Designing a nanobody against a stress responsive A/B barrel domain

The target is a stress responsive A/B barrel domain from Gammaproteobacteria, possibly one part of a larger protein.

Target sequence: MMKHIVLLQFKESLTAQEIKEAFILLEGLGKTIPQIKSFKCGKYDSNEGMNHGFEYGFEIEFDNAEDRDIYLFHPDHVAVAGKVIPLLKNGTDSLMAFDYDPTKGL

The binder is a nanobody of 113 residues with three binding loops, CDR1, CDR2 and CDR3.

Starting design: DVQLQASGGGSVQAGGSLRLSCVASQNVFNKYFSGWYRQVPGSQRERVALIRGKNTDYAGSVEGRFTISRDNAKNSIYLQMNNLKPEDSAVYYCRALYYGDYWGQGTQVTVSS

Predicted complex (target, then binder):
Amino acid sequence: MMKHIVLLQFKESLTAQEIKEAFILLEGLGKTIPQIKSFKCGKYDSNEGMNHGFEYGFEIEFDNAEDRDIYLFHPDHVAVAGKVIPLLKNGTDSLMAFDYDPTKGL
Amino acid sequence: DVQLQASGGGSVQAGGSLRLSCVASQNVFNKYFSGWYRQVPGSQRERVALIRGKNTDYAGSVEGRFTISRDNAKNSIYLQMNNLKPEDSAVYYCRALYYGDYWGQGTQVTVSS
Repeated sequence: MMKHIVLLQFKESLTAQEIKEAFILLEGLGKTIPQIKSFKCGKYDSNEGMNHGFEYGFEIEFDNAEDRDIYLFHPDHVAVAGKVIPLLKNGTDSLMAFDYDPTKGL
Repeated sequence: DVQLQASGGGSVQAGGSLRLSCVASQNVFNKYFSGWYRQVPGSQRERVALIRGKNTDYAGSVEGRFTISRDNAKNSIYLQMNNLKPEDSAVYYCRALYYGDYWGQGTQVTVSS
């Protein structure tokens, strides 16, 4: 199993609707990339305030690391990345990715 | 404010080779996806080669003939094109994703049969 967690910080000028449309594009990848086993997304929801400006995120589940790599280089993913990254406050500096296998532990 | 400058295009006989270069005004080729696309008149730009970190990806029509590379010290990416075919004739564009989606102005490749 491979979890792919992505946190995003959008430009302050984006509306809630524009952010939703970006996530519709991301979720739509599951229609064309069979390696995507699960897609979930949401807005930061905690009074702790430890999110460092990253107000949104999504999580993708893959069967293994090879399938995650197929997703990363998939033409549809690269096309969606080309639309989403310009909406971020500081491009890829406003994107935090964290990938791990929760069945392996430490 | 990132500028990409593509060069190295030209005319060549089928079976020949060319090397394309793309120089960026800033260090942008080691951040995310970078690569080369091509376009013939009346068609959409199509992916030719991508590089991200140590991984590369090629369109099936060029695999084994083209090689993408990156020199971070020179803020540059390259496309070595071998065994060129007339169907490789196109305008070739370099691209980088970082703060935005940056494109070079293009360089023409013409392959004569």

Residues are numbered sequentially along each chain, without an antibody numbering scheme. The site on the target is mostly helical. It includes acidic residues (Glu66, Asp69, Asp93), nonpolar ones (Leu72, Phe73, Val78, Ala81, Ile85) and a short loop containing Asn90 and Gly91. All structures and outcomes here come from computation and have not been tested experimentally.

Each candidate carries one or more binder substitutions and is compared with the running best, initially the starting design.

Candidate 1. What does Lys31Arg, in CDR1, do to the design? Prediction: binding is essentially unchanged, and the substitution is not kept. Lys31 only grazes target Thr92, whereas arginine forms a salt bridge with target Asp93. However, binder Tyr98 loses its hydrogen bond to that same aspartate, and binder Tyr99 stops packing on target Asn90. The new interaction seems to replace existing ones without adding to them.

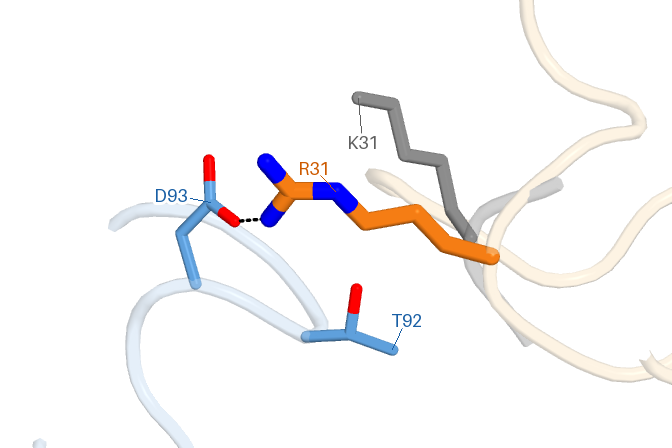
Lys31Arg beside target Thr92 and Asp93, with the old side chain gray, the new one orange and target residues blue. Only one of the repeated predictions is pictured each time, with dashes for its possible hydrogen bonds; a bond that most other predictions lack is treated as absent in the text.

Candidate 2. How does Tyr99Lys, in CDR3, fare? Prediction: it ranks better and becomes the running best. The tyrosine packs on target Asn90 and hydrogen bonds to target Asp93. Lysine gives up that bond but lies against both Asn90 and Gly91. A slender, flexible chain may follow this loop more easily than a ring does. Its positive charge may also suit the nearby aspartate, although no salt bridge appears.

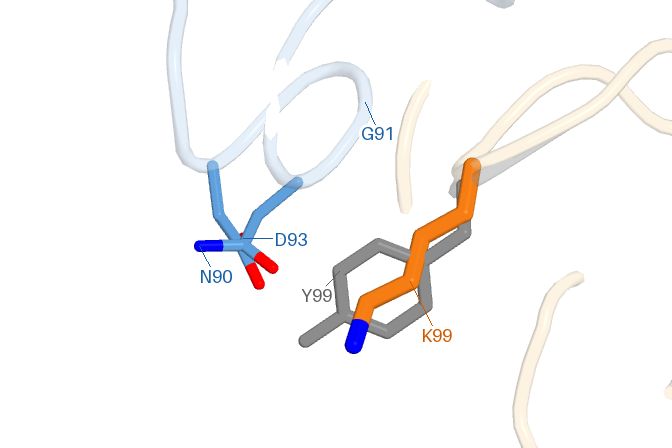
Tyr99Lys with target Asn90, Gly91 and Asp93.

Candidate 3. What follows from Lys54Gly, in CDR2? Prediction: the change is harmless but brings no gain, so Lys54 stays. Neither residue keeps a steady contact with the target, which probably explains why removing the whole side chain matters so little.

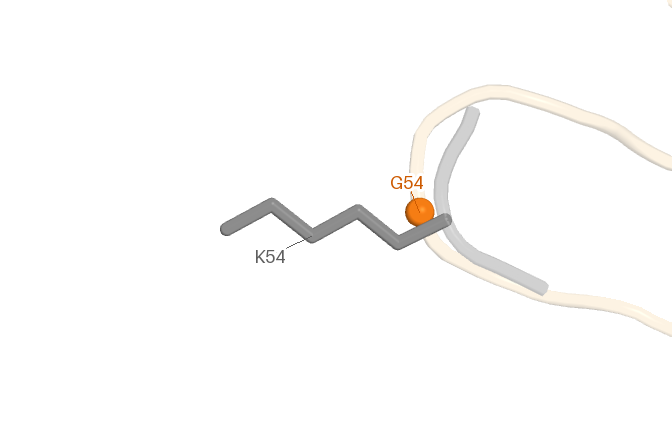
Lys54Gly, with no target residue near enough to be drawn.

Candidate 4. How does Asn55Tyr + Asp57Ile + Arg95Phe, spanning CDR2 and CDR3, compare? Prediction: it comes out behind and is dropped. Binder positions 55 and 57 pack on target Phe73 both before and after, so the more hydrophobic side chains find no new partner. Arg95 brushes target Val78 and Gly82, while phenylalanine has no steady contact. Elsewhere, binder Leu97 gains target Ile85, but binder Phe33 loses target Leu72 and binder Leu50 loses target Phe73. That disturbed packing may be the cost, though it cannot be assigned to one substitution.

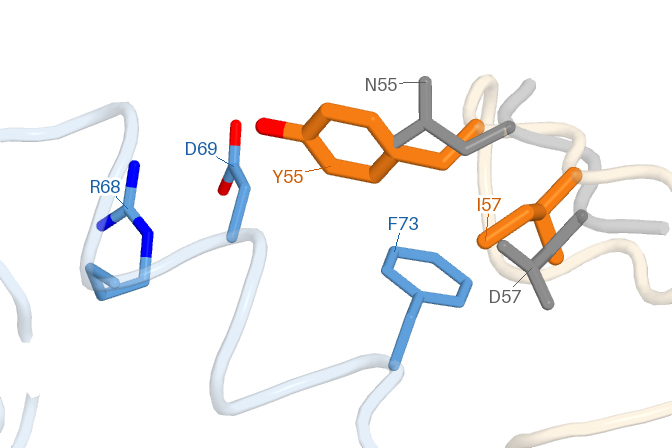
Asn55Tyr and Asp57Ile with target Arg68, Asp69 and Phe73.

Candidate 5. What is the effect of Ser34Ala + Asn55Arg + Asp57Asn, in CDR1 and CDR2? Prediction: the calculation favors it, and all three substitutions are carried forward. Like the asparagine before it, Arg55 packs on target Phe73, but it also reaches target Asp69, packing against it and forming a salt bridge. Asn57 keeps the Phe73 contact, position 34 has no steady contact in either form, and binder Phe33 loses target Leu72. The salt bridge is a plausible source of the gain, but this combination does not isolate it.

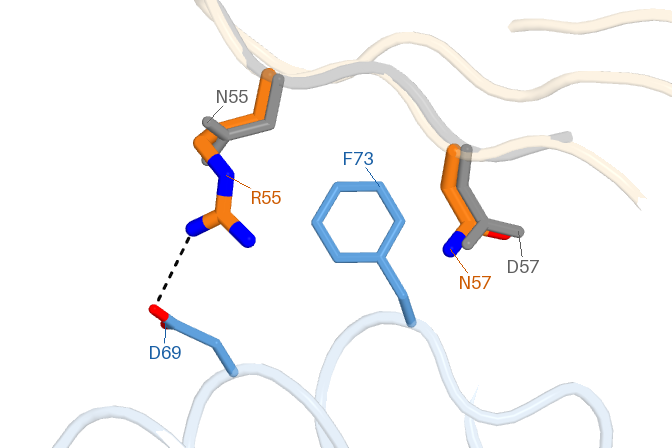
Asn55Arg and Asp57Asn with target Asp69 and Phe73.

Candidate 6. Where does Phe33Trp + Tyr98Gln + Lys99Arg, in CDR1 and CDR3, rank? Prediction: it ranks far worse, leaving the running best as it is. Tryptophan retains the phenylalanine's contacts with target Phe73 and Val78. Tyr98, however, makes a backbone-to-backbone hydrogen bond with target Thr92 and both packs on and hydrogen bonds to target Asp93, while glutamine merely skims Thr92. Arg99 gives up the lysine's packing on target Asn90 and hardly reaches target Gly91. Binder Leu50 and Arg52 also lose target Phe73. The loosened hold of CDR3 is a likely contributor, with the blame impossible to divide.

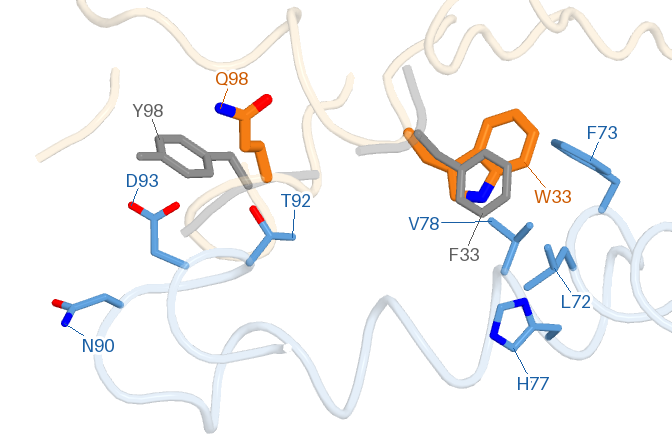
Phe33Trp and Tyr98Gln with target Leu72, Phe73, His77, Val78, Asn90, Thr92 and Asp93.

Candidate 7. What does Tyr32Met, in CDR1, do? Prediction: it is very harmful and is discarded. The tyrosine packs on target Ala81, Ile85 and Thr92. With methionine, the model cannot place the nanobody on the target with confidence. Methionine is hydrophobic too, so the result suggests that this spot needs something more specific, perhaps a broad, rigid ring.

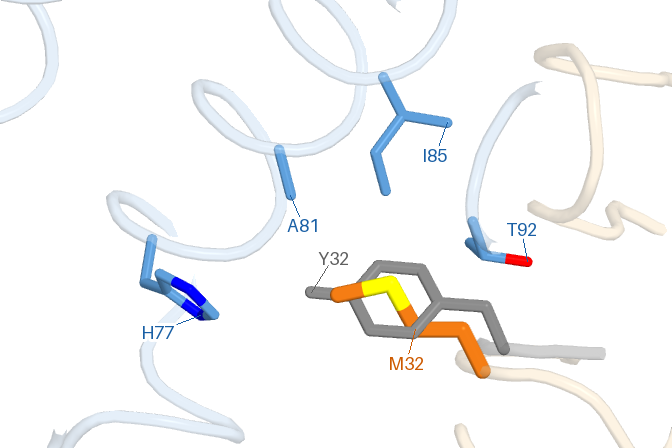
Tyr32Met with target His77, Ala81, Ile85 and Thr92.

Candidate 8. How does Asp101Thr, in CDR3, fare? Prediction: binding is reduced in the model, so Asp101 stays. The aspartate sits in faint contact with target Gly82 and Pro86, and threonine makes a hydrogen bond to the Gly82 backbone. These contacts do not explain the setback, which shows that an extra hydrogen bond need not improve a design.

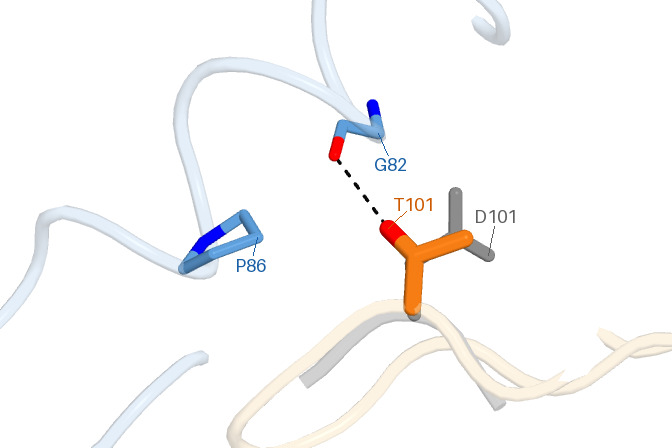
Asp101Thr with target Gly82 and Pro86.

Candidate 9. What follows from Tyr32Thr, in CDR1? Prediction: the calculation strongly disfavors it, and Tyr32 is retained. Threonine still packs on target Thr92 but loses target Ala81 and Ile85. Binder Lys31 gains a backbone hydrogen bond to Thr92, and binder Phe33 picks up target Leu72 and His77, yet these additions do not compensate. Together with the methionine result, this points to the tyrosine's size and shape as important for spanning its three partners.

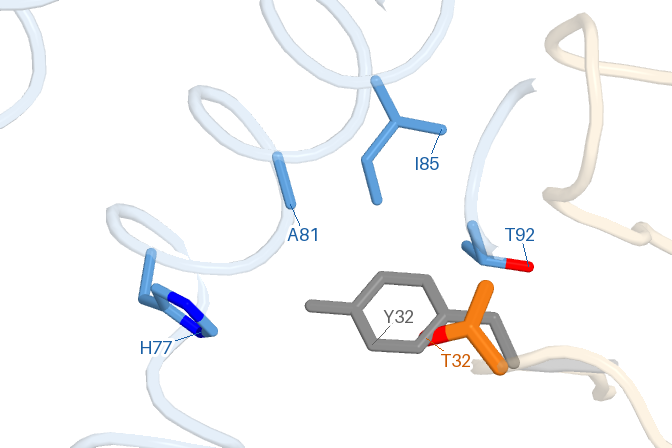
Tyr32Thr with target His77, Ala81, Ile85 and Thr92.

Candidate 10. How does Tyr32Arg + Phe33Trp + Arg55Ser, in CDR1 and CDR2, compare? Prediction: it falls far behind and is not kept. No reliable arrangement of the complex emerges, so the new contacts are unknown. The substitutions remove the Tyr32 ring from target Ala81, Ile85 and Thr92, enlarge the side chain on target Phe73 and Val78, and take away the salt bridge partner of target Asp69. Given the single substitutions at position 32, losing the tyrosine could be enough, so little can be concluded about the other two.

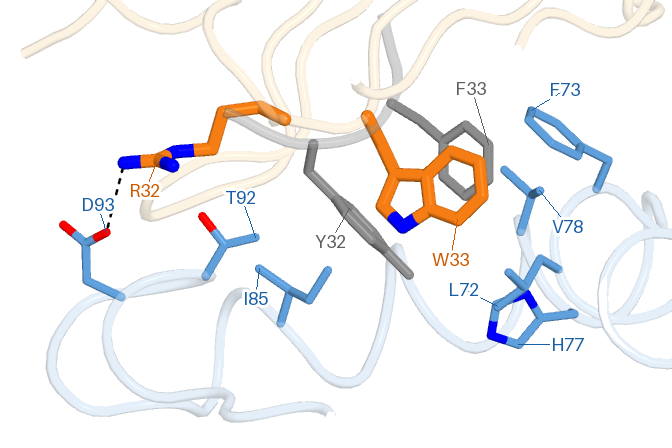
Tyr32Arg and Phe33Trp with target Leu72, Phe73, His77, Val78, Ile85, Thr92 and Asp93.

Candidate 11. What is the effect of Arg95Pro + Leu97Pro, in CDR3? Prediction: it ranks much worse, and the running best stands. Arg95 lightly touches target Val78 and Gly82, and Leu97 packs on Gly82. With the prolines, the binder's position becomes uncertain. Proline restricts the backbone and lacks an amide hydrogen, so two of them may distort the stretch that presents binder Tyr98 to the target.

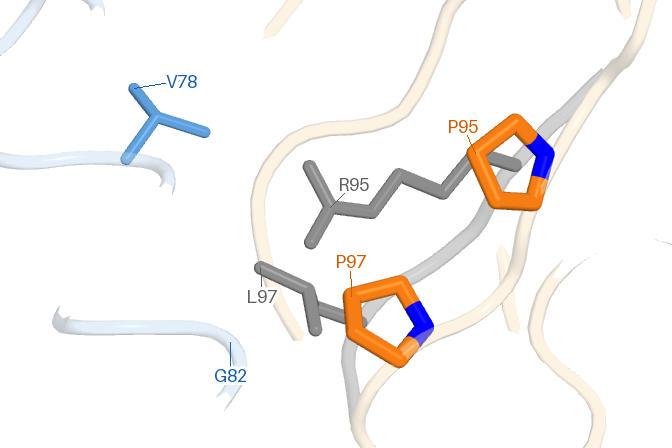
Arg95Pro and Leu97Pro, laid onto the earlier design's pose, with target Val78 and Gly82.

Candidate 12. Where does Phe33Leu + Asn57His + Tyr98Thr, touching all three loops, rank? Prediction: it is heavily disfavored and set aside. In the running best, Phe33 packs on target Phe73 and Val78, Asn57 on Phe73, and Tyr98 engages target Thr92 and Asp93. The variant yields no trustworthy binding geometry. Removing aromatic rings from two parts of the interface is a reasonable explanation, although the individual effects cannot be separated.

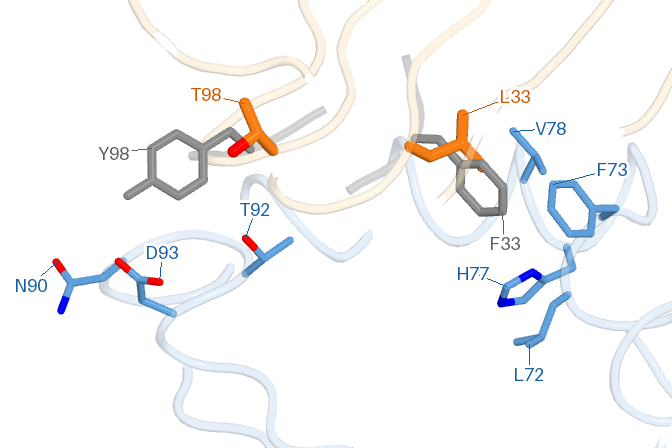
Phe33Leu and Tyr98Thr with target Leu72, Phe73, His77, Val78, Asn90, Thr92 and Asp93.

Candidate 13. What does Arg52His, in CDR2, do? Prediction: it is helpful and joins the running best. Both side chains pack on target Phe73, and the differences appear around them. Binder Phe33 adds target Leu72 and His77, and binder Leu97 adds target Ala81. The compact histidine ring may fit against Phe73 in a way that lets these residues settle closer than the long arginine allows.

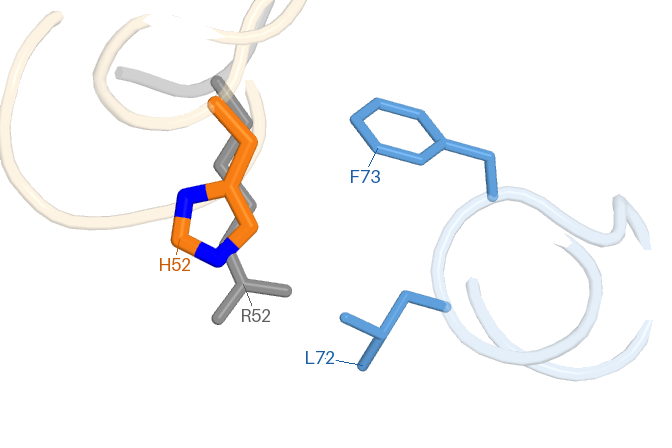
Arg52His with target Leu72 and Phe73.

Candidate 14. How does Phe33Gln, in CDR1, fare? Prediction: it ranks worse, so Phe33 remains. The phenylalanine now packs on target Leu72, Phe73, His77 and Val78. Glutamine exchanges all of this for a hydrogen bond to the Leu72 backbone. Binder Leu97 also shifts from target Ala81 and Gly82 to target Ile85. A polar amide appears to be a poor replacement for a ring on this largely nonpolar patch.

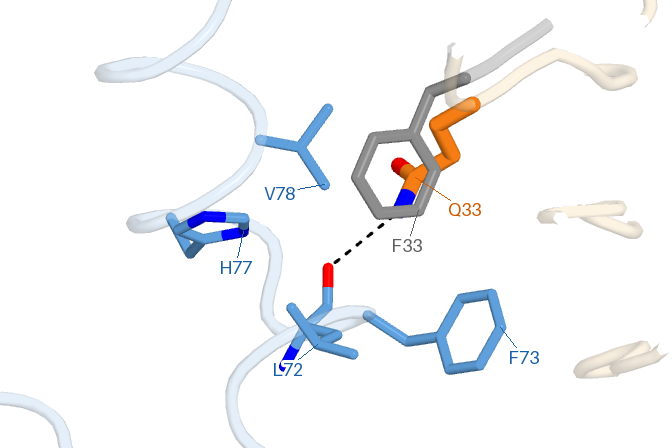
Phe33Gln with target Leu72, Phe73, His77 and Val78.

Candidate 15. What follows from Thr56Ile + Asn57Glu, in CDR2? Prediction: it comes out ahead, and both substitutions are carried forward. Position 56 has no steady target contact either way, and Glu57 packs on target Phe73 as asparagine does. Nearby, binder Arg55 gains a salt bridge with target Glu66 and packing on target Asp69, while binder Leu97 loses target Ala81. The pair may act indirectly by positioning Arg55, but neither substitution is tested alone.

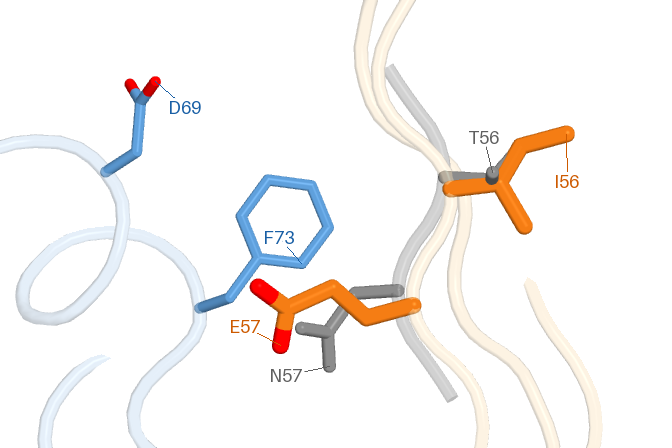
Thr56Ile and Asn57Glu with target Asp69 and Phe73.

Candidate 16. How does Leu50Val + Asp101Arg, in CDR2 and CDR3, compare? Prediction: modelled binding is greatly reduced, and the pair is rejected. In the running best, Leu50 packs on target Phe73 and Asp101 on target Gly82. The variant cannot be confidently placed on the target. The shorter valine may fall short of Phe73, and arginine reverses the charge and adds bulk beside the helix. Either change, or both, could be responsible.

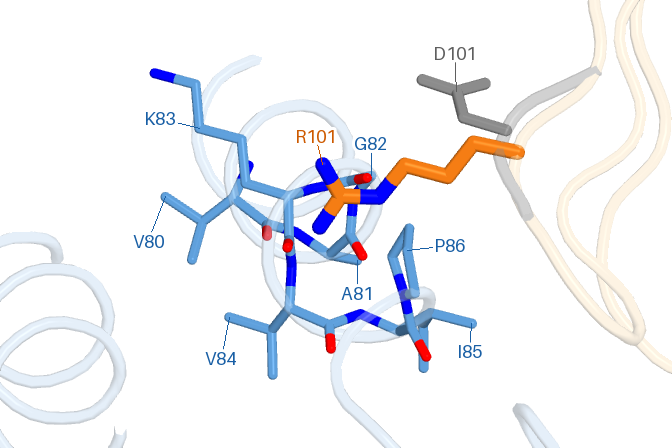
Asp101Arg, laid onto the earlier design's pose, with target Val80, Ala81, Gly82, Lys83, Val84, Ile85 and Pro86.

The best design overall is candidate 15, which carries Ser34Ala + Arg52His + Asn55Arg + Thr56Ile + Asp57Glu + Tyr99Lys relative to the start. It ranks far better than the starting design, and its interface is predicted with confidence.

Final design: DVQLQASGGGSVQAGGSLRLSCVASQNVFNKYFAGWYRQVPGSQRERVALIHGKRIEYAGSVEGRFTISRDNAKNSIYLQMNNLKPEDSAVYYCRALYKGDYWGQGTQVTVSS

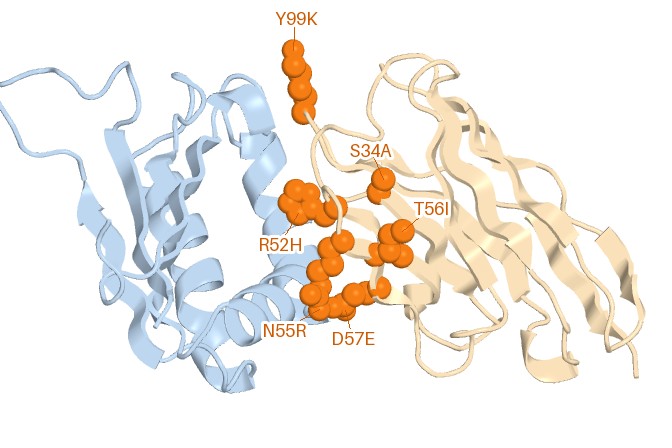
The whole final complex, with the target pale blue, the binder pale orange and side chains that differ from the start as orange spheres.

For this target, the predictions favor aromatic side chains at the heart of the interface. Binder Tyr32 spans target Ala81, Ile85 and Thr92, and binder Phe33 covers target Leu72, Phe73, His77 and Val78. Single substitutions support both. Target Phe73 is also surrounded by binder Leu50, His52, Arg55 and Glu57, with a hydrogen bond from framework Arg47 to its backbone. At position 52, compact histidine is preferred to arginine.

Around the edges, the predictions favor a long, positive side chain at binder position 55, reaching target Glu66 and Asp69, and lysine at 99, along target Asn90 and Gly91. Binder Tyr98 holds target Thr92 and Asp93, while Leu97 and Asp101 rest on target Gly82. The evidence for positions 55, 97 and 98 comes only from combined substitutions.

The calculations argue against replacing Tyr32, making position 33 small or polar, putting prolines at both 95 and 97, or combining a shorter residue at 50 with arginine at 101. Changes to Tyr98 or Asp101 also call for caution. A new hydrogen bond or salt bridge is not enough by itself, especially when it costs the packing and bonds already in place.